Biochemist: What is the target, and where does the binder sit?

Structural biologist: It is the FAD assembly factor SdhE from Flavihumibacter solisilvae. The site is mostly helical, a hydrophobic patch bordered by acidic side chains and a few basic ones.

Biochemist: The target sequence is: MDSNKQKIKDIMGYCTISPRMVTILERFFLKIARDEEIKELDDWMHECLEHDQLFDLMIDENRDGSLSAIIPMLRKIANRQAGTESRAKKIMRLLFGENS

The starting minibinder, of 94 residues, is: SKEEVEEAIERIEEVLERLDAIEEILENIKEIVEELIEIVQIAMEEEEEEDEEESEEMAQLREMLKELFRILARVEIKESLLEYRKKQLEKLLQ

Backbone model:
């Protein structure tokens, strides 16, 4: 069902996800996540409502056999978000200077 | 001191006993959820055999099934976290 892909895109407008967390989610659904990764996943799910909702949508997609299209989309979003955060940190350093 | 070490070991063993009790509760919950999933799946098969267009009941059954799998995933996560915590505590007893 195409609507879940769009719902996931909409949710990602209100939250962030790291590239590491995308990998953990992929490994979880492949049944190869490690104990430490499961702990990180649980912590991430409890950080905000949007993460919990995203996980529900991924469970739905996994049952429908379409998760393979979702993971690449999430990884692209995560990589873009990481790049934006890095640029913001660089700008803040330039604006406020360094007393190092 | 030897007394402080013995008290710490006793507290760890008490926590492990509580984790064992929680593990049993989680196993029972998982069995209930799995049984509910089977019941809903059987009900969905009976709807299809009636040769009707998708009904409001079938839509409700599909939503129930989604919720049950969402719950099952969370129970499985809790089971993994419990086992991980037990392993960490058992290392302290070595």

How do they meet?

Structural biologist: Every structure and outcome here is computed, not measured. The binder uses its second helix. Its Arg70 forms salt bridges with target Asp56 and Asp60, and its Arg74 with target Asp52 and Asp56. Binder Ala73 and Ile77 together cover target Phe28, Met45, Phe55 and Ile59, while binder Tyr84 and Lys87 reach target Asp35. Each trial alters the parent sequence, meaning the best binder so far.

Biochemist: What do Phe69Tyr and Ile77Leu do?

Structural biologist: Predicted affinity is lower. Binder Tyr69 still rests on target Arg63, but Leu77 trades target Asp42 and Phe55 for Ile38. Leucine's shape may fit the patch less well, though neither substitution is isolated.

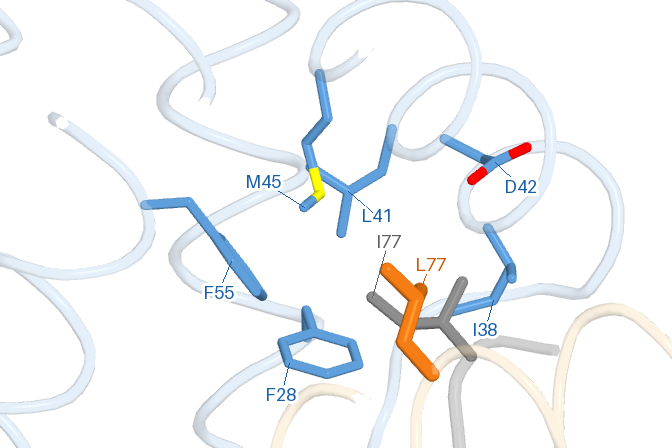
Ile77Leu beside target Phe28, Ile38 and Phe55, with the old side chain gray, the new orange and target residues blue. Each close-up shows one of several predicted models, with close polar atoms joined by dashes; the text counts only contacts that most of the models share.

Biochemist: And Arg74His, Tyr84Met and Lys87Tyr?

Structural biologist: That variant ranks far worse. Binder His74 hydrogen-bonds to target Asp56 but lacks arginine's salt bridges. Binder Met84 stays against target Asp35, which Tyr87 lets go. Losing charge pairs in both places probably hurts.

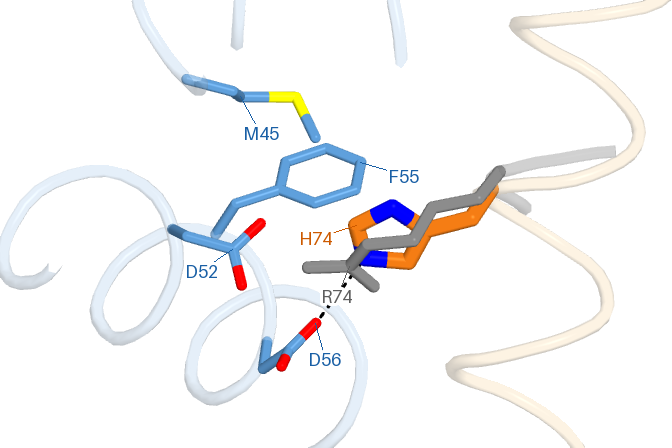
Arg74His with target Met45, Asp52, Phe55 and Asp56.

Biochemist: What about Arg74Asn with Glu76Gln?

Structural biologist: Far worse, with no reliable placement of the binder. Its Glu76 only grazes target Lys31 in the parent sequence, so the likelier cost is replacing the long, salt-bridging Arg74 with a short, neutral residue.

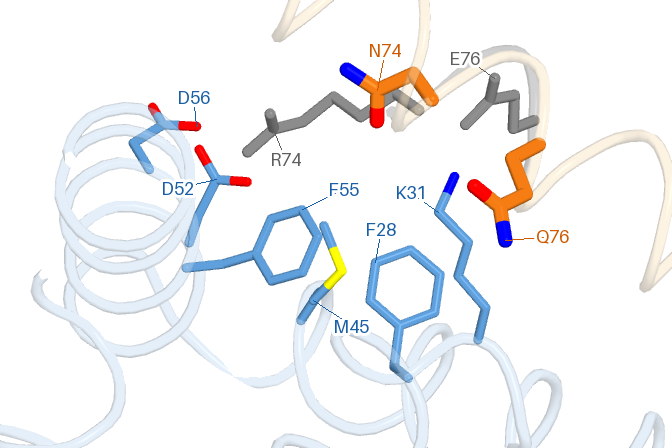
Arg74Asn and Glu76Gln near target Lys31, Asp52 and Asp56.

Biochemist: How do Ile77Val and Ser80Gly fare?

Structural biologist: Predicted affinity is higher, and this becomes the parent sequence. Binder Val77 keeps target Phe28, Asp42 and Phe55, while Gly80 only skims target Ile38. Binder Glu76 now lies against target Phe28 and pairs with target Lys31, and binder Tyr84 gains target Lys39. Smaller side chains may let the helix settle better, though the credit cannot be divided.

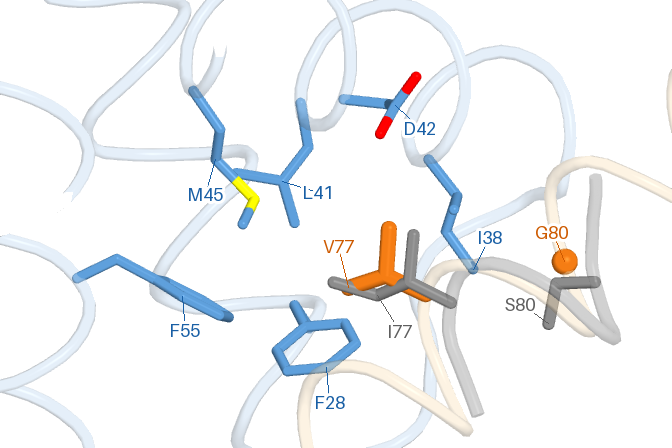
Ile77Val and Ser80Gly with target Phe28, Ile38, Asp42 and Phe55.

Biochemist: Lys66Ala, Arg70Ile and Gly80His?

Structural biologist: They rank far worse, and the complex is uncertain. Isoleucine cannot reproduce binder Arg70's salt bridges, alanine lacks lysine's reach toward target Asp60, and histidine adds bulk near target Ile38. Any could contribute.

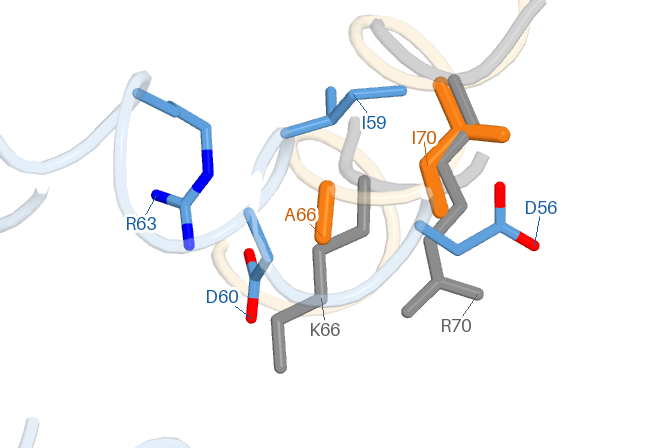
Arg70Ile and Lys66Ala near target Asp56, Ile59 and Asp60.

Biochemist: What happens with Glu17Ala and Ile25Gln?

Structural biologist: The ranking is essentially unchanged, so the parent sequence stays. Both lie in the binder's first helix, without lasting target contact before or after.

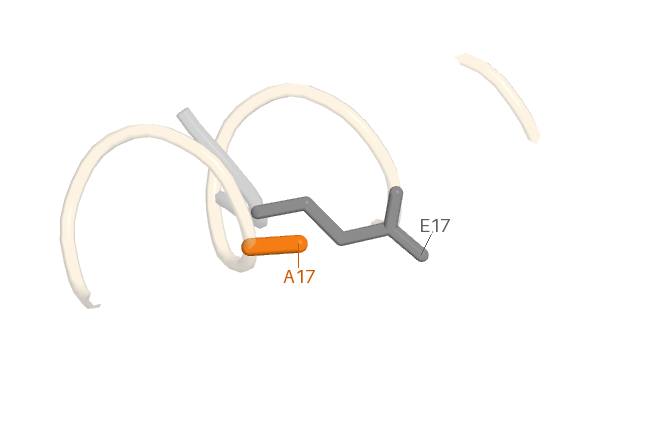
Glu17Ala, with no target residue close enough to draw.

Biochemist: And Leu36Asp, Phe69Asp and Val77Ile?

Structural biologist: Predicted affinity is lower. Yet binder Asp69 gains a salt bridge to target Arg63, and Ile77 adds target Ile38, Leu41 and Met45. Binder Asp36 is off the interface. Binder Lys30 approaches target Arg63 and may repel it, but the contacts do not clearly explain the loss.

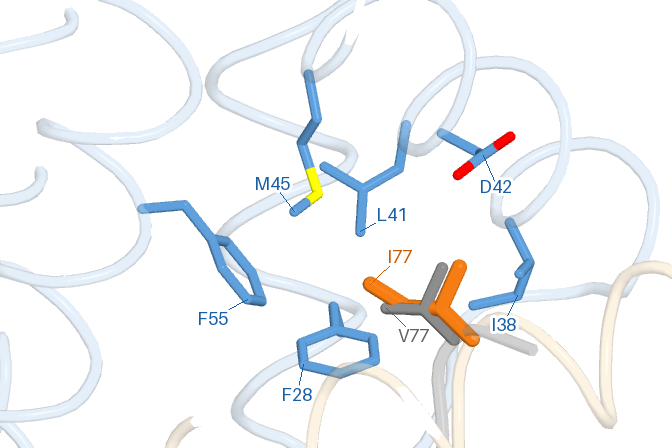
Val77Ile among target Phe28, Ile38, Leu41 and Met45.

Biochemist: What of Arg70Leu, Val77Ile and Leu81Phe?

Structural biologist: This trial ranks far worse and yields no dependable pose. Leucine removes the charge facing target Asp56 and Asp60, a plausible cause, though the extra bulk at binder positions 77 and 81 may matter too.

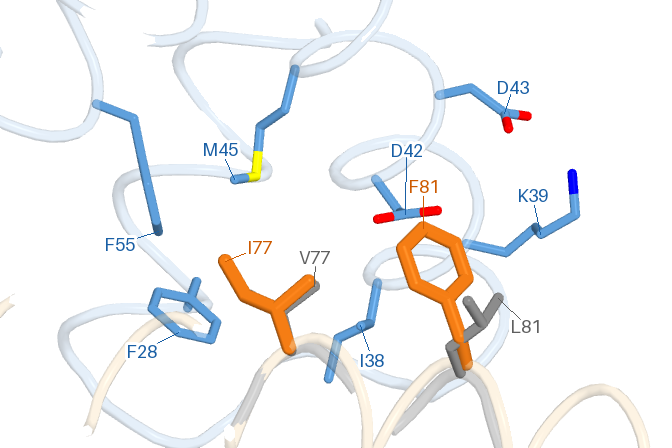
Val77Ile and Leu81Phe overlaid on the earlier pose, near target Phe28, Lys39 and Asp42.

Biochemist: Arg74His, Leu81Arg and Tyr84Asn?

Structural biologist: Predicted affinity is far lower, and the binder's placement is unresolved. Judging from the parent sequence, histidine gives up salt bridges, arginine brings a like charge toward target Lys39, and asparagine removes the ring covering target Asp35, Glu36 and Lys39.

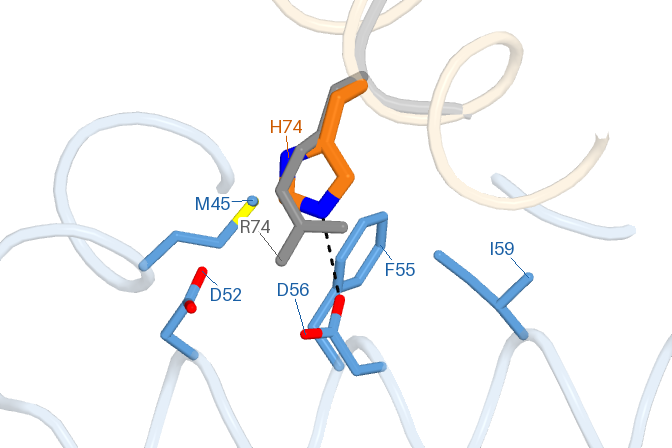
Arg74His beside target Asp52, Phe55 and Asp56.

Biochemist: How about Glu76Phe, Val77Trp and Tyr84Trp?

Structural biologist: Far worse, without a trustworthy complex. Phenylalanine cannot form the salt bridge to target Lys31, and tryptophan may be too large for valine's place against target Phe28 and Phe55.

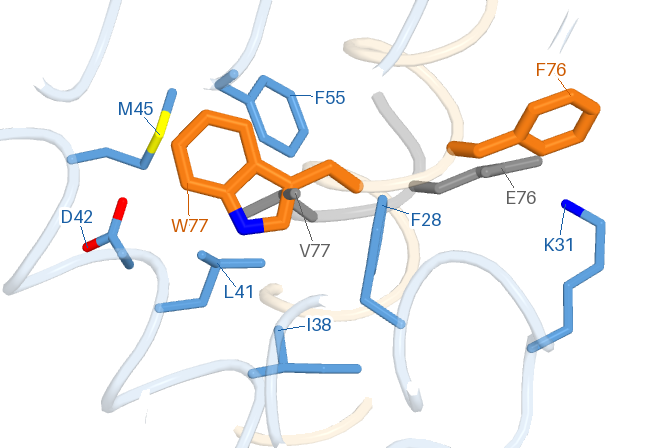
Val77Trp and Glu76Phe with target Phe28, Lys31 and Phe55.

Biochemist: What do Arg74Tyr and Leu81Val give?

Structural biologist: About the same ranking, so neither is kept. Binder Tyr74 still lies against target Met45 and Phe55, and hydrogen bonds replace the salt bridges to target Asp52 and Asp56. Binder Val81 retains target Lys39 and adds Asp42. Tyrosine's reach and polar tip may stand in for arginine, although valine could be masking a cost.

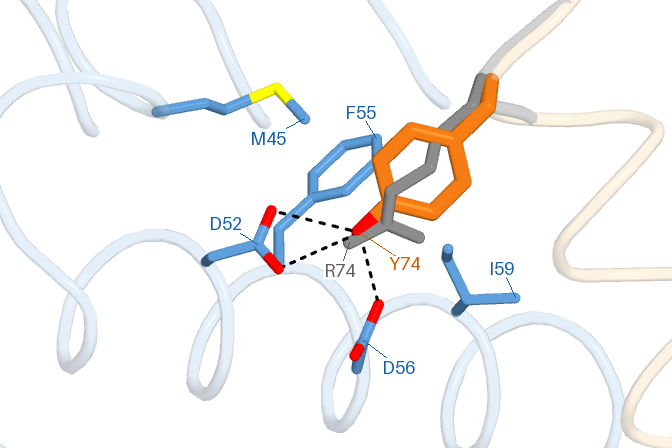
Arg74Tyr among target Met45, Asp52, Phe55 and Asp56.

Biochemist: And Arg74Tyr with Ala73Gln?

Structural biologist: That pair ranks far worse, with no convincing pose. Since tyrosine is tolerated alongside binder Val81, suspicion falls on glutamine. Binder Ala73 faces target Phe55 and Ile59, where a longer, polar side chain probably lacks room.

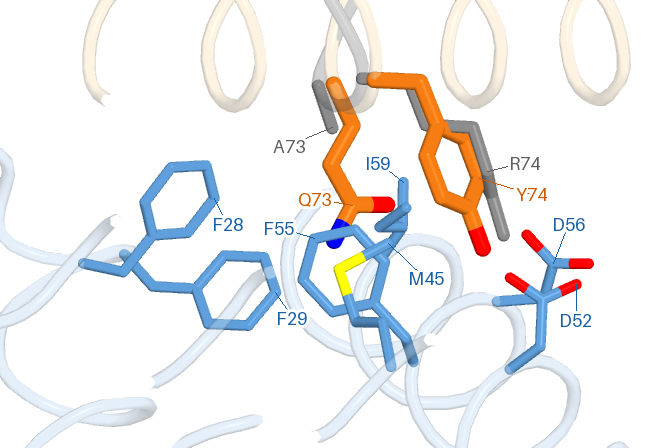
Arg74Tyr and Ala73Gln overlaid on the earlier pose, near target Phe55, Asp56 and Ile59.

Biochemist: Arg70Lys and Ala73Lys?

Structural biologist: Predicted affinity is much lower, and the docking is uncertain. Lysine preserves the charge at binder position 70, though not arginine's hydrogen-bonding geometry. At binder position 73 it would push a long, charged chain against hydrophobic residues, perhaps the greater problem.

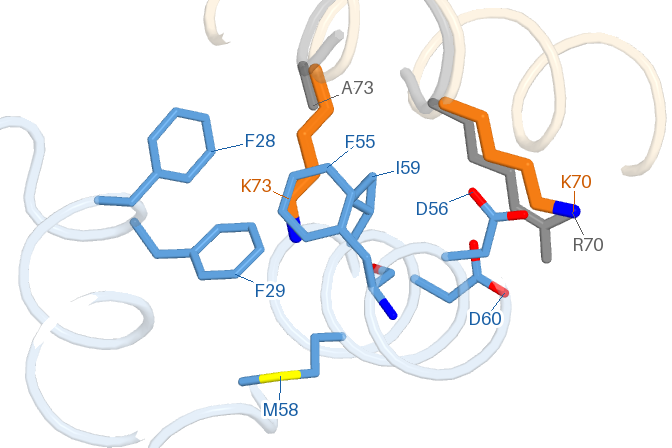
Arg70Lys and Ala73Lys overlaid on the earlier pose, near target Phe55, Asp56, Ile59 and Asp60.

Biochemist: What comes of Arg70Tyr, Val77Tyr and Glu83Gln?

Structural biologist: A far worse ranking. Binder Tyr70 touches target Ile59 but loses the salt bridges to target Asp56 and Asp60. Binder Tyr77 spreads across the patch and hydrogen-bonds to target Asp42, yet both it and Ala73 lose target Phe55. Binder position 83 still only brushes target Asp35. The added packing apparently cannot offset the losses.

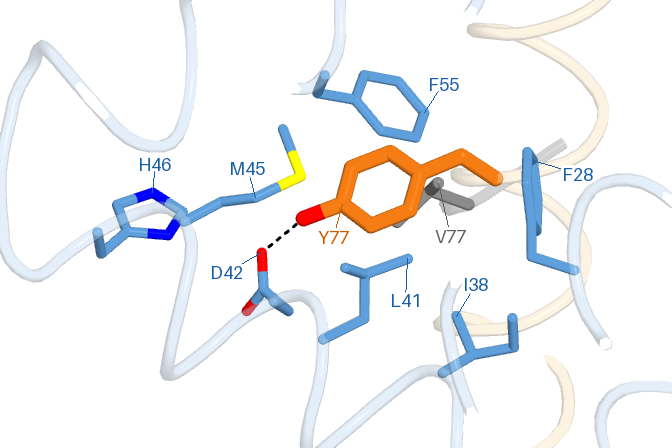
Val77Tyr with target Phe28, Ile38, Asp42 and Phe55.

Biochemist: And Gln41Glu, Leu81Val and Glu83Arg?

Structural biologist: This ranks better, and all three enter the parent sequence. Binder Arg83 rests against target Asp35 and forms a salt bridge, replacing a like charge with an opposite one. Binder Val81 adds target Asp42, and Val77 gains target Ile38. Binder position 41 hardly meets target Arg63 either way. Arginine is the likeliest contributor, but it is not isolated.

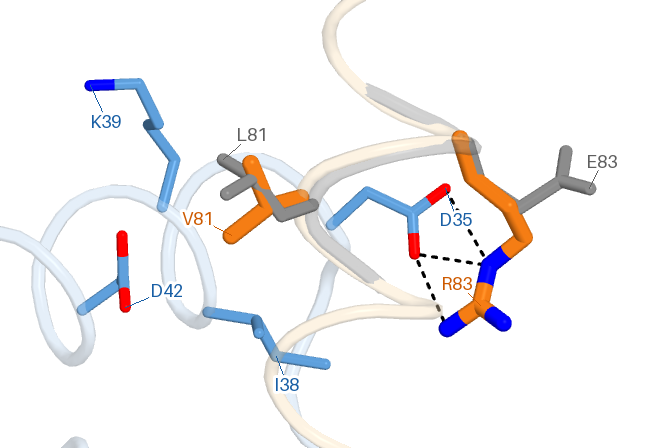
Leu81Val and Glu83Arg beside target Asp35, Ile38, Lys39 and Asp42.

Biochemist: What about Ala8Thr, Glu56Pro and Lys78Arg?

Structural biologist: Predicted affinity holds steady, and none is carried forward. Binder positions 8 and 56 stay clear of the target. Binder Arg78 gains a salt bridge to target Asp42, so an extra charge pair does not guarantee a better ranking.

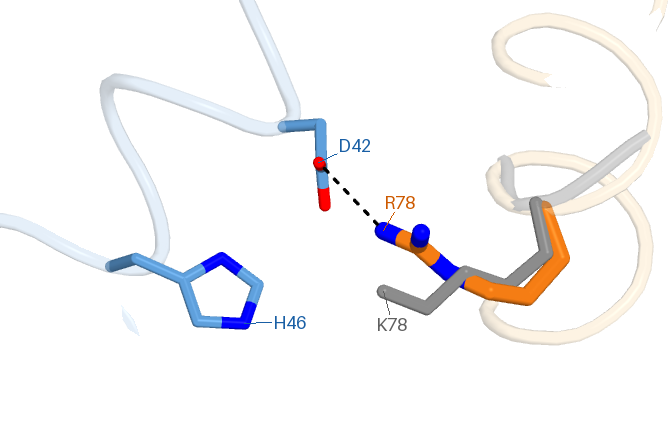
Lys78Arg near target Asp42 and His46.

Biochemist: Lys66Arg, Phe69Asp and Leu93Ile?

Structural biologist: They rank about level with the parent sequence, which stays. Binder Arg66 leans on target Asp60, and Ile93 is off the interface. Binder Asp69 and Glu34 pair with target Arg63, but binder Lys30 also comes close, possibly cancelling the benefit.

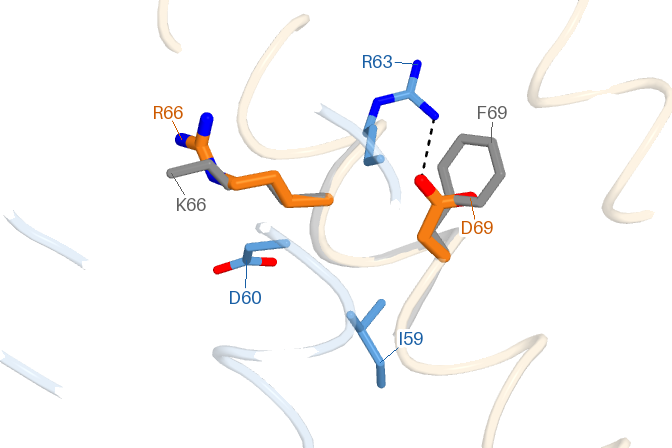
Phe69Asp and Lys66Arg with target Ile59, Asp60 and Arg63.

Biochemist: How do Leu36Asp, Ile71Ala and Glu90Lys fare?

Structural biologist: There is no appreciable change, and none is adopted. These positions make no persistent target contact, before or after. With Leu36Asp and Phe69Asp each tolerated in other company, Val77Ile becomes the likelier cause of their earlier joint loss, although the parent sequence differs.

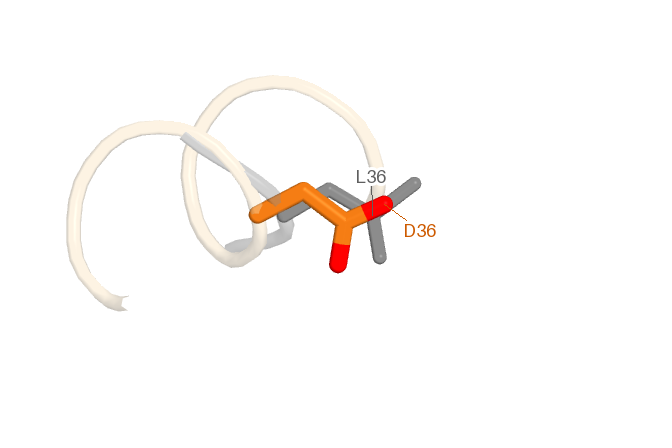
Leu36Asp, with no target residue near enough to show.

Biochemist: And Glu76Tyr with Gly80Lys?

Structural biologist: Predicted affinity is far lower. Binder Tyr76 keeps target Phe28 but loses the salt bridge to target Lys31. Binder Lys80 pairs with target Asp35 and touches target Ile38, yet Val77 loses target Phe55. The missing charge pair, crowding by lysine, or both may be responsible.

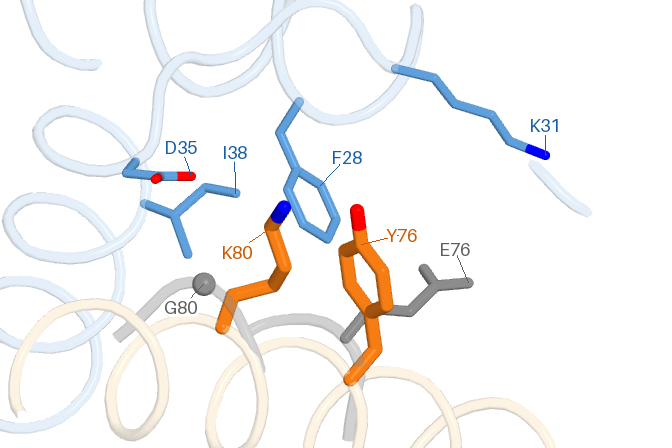
Glu76Tyr and Gly80Lys beside target Phe28, Lys31, Asp35 and Ile38.

Biochemist: Which design ranks best overall?

Structural biologist: The one carrying Gln41Glu, Ile77Val, Ser80Gly, Leu81Val and Glu83Arg. It ranks better than the start, and its interface is predicted with confidence. Its sequence is: SKEEVEEAIERIEEVLERLDAIEEILENIKEIVEELIEIVEIAMEEEEEEDEEESEEMAQLREMLKELFRILARVEVKEGVLRYRKKQLEKLLQ

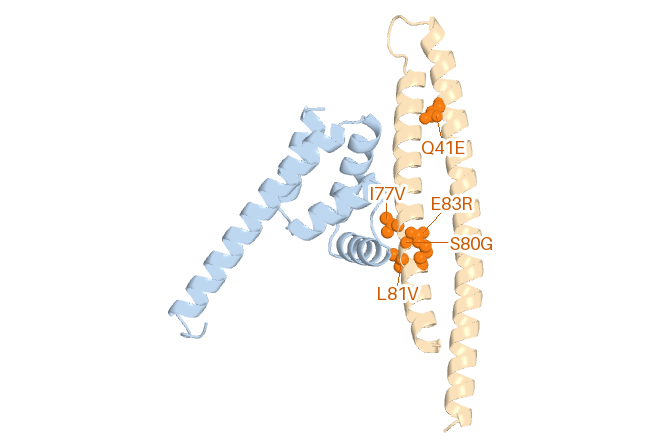
The whole final complex, with the target pale blue, the binder pale orange and side chains that differ from the start as orange spheres.

Biochemist: So what does this target want from a binder?

Structural biologist: The predictions favor a helix with compact residues at the center of its binding face and complementary charges around them, though these preferences are inferred from combined substitutions. Binder Ala73 and Val77 suit the patch around target Phe28, Phe55 and Ile59, with binder Gly80 and Val81 keeping the next turn small.

Around that center, they favor binder Arg70 facing target Asp56 and Asp60, and binder Arg74 spanning target Met45, Phe55, Asp52 and Asp56, with tyrosine a possible alternative at 74. Binder Glu76 matches target Lys31, while binder Arg83, Tyr84 and Lys87 gather around target Asp35.

They disfavor long side chains at binder positions 73 and 80, large rings at 77, loss of charge at 70 or 76, and short polar residues at 74. Substitutions away from the interface seem to matter little, and new contacts appear to be a poor trade when they displace the central packing or its surrounding salt bridges.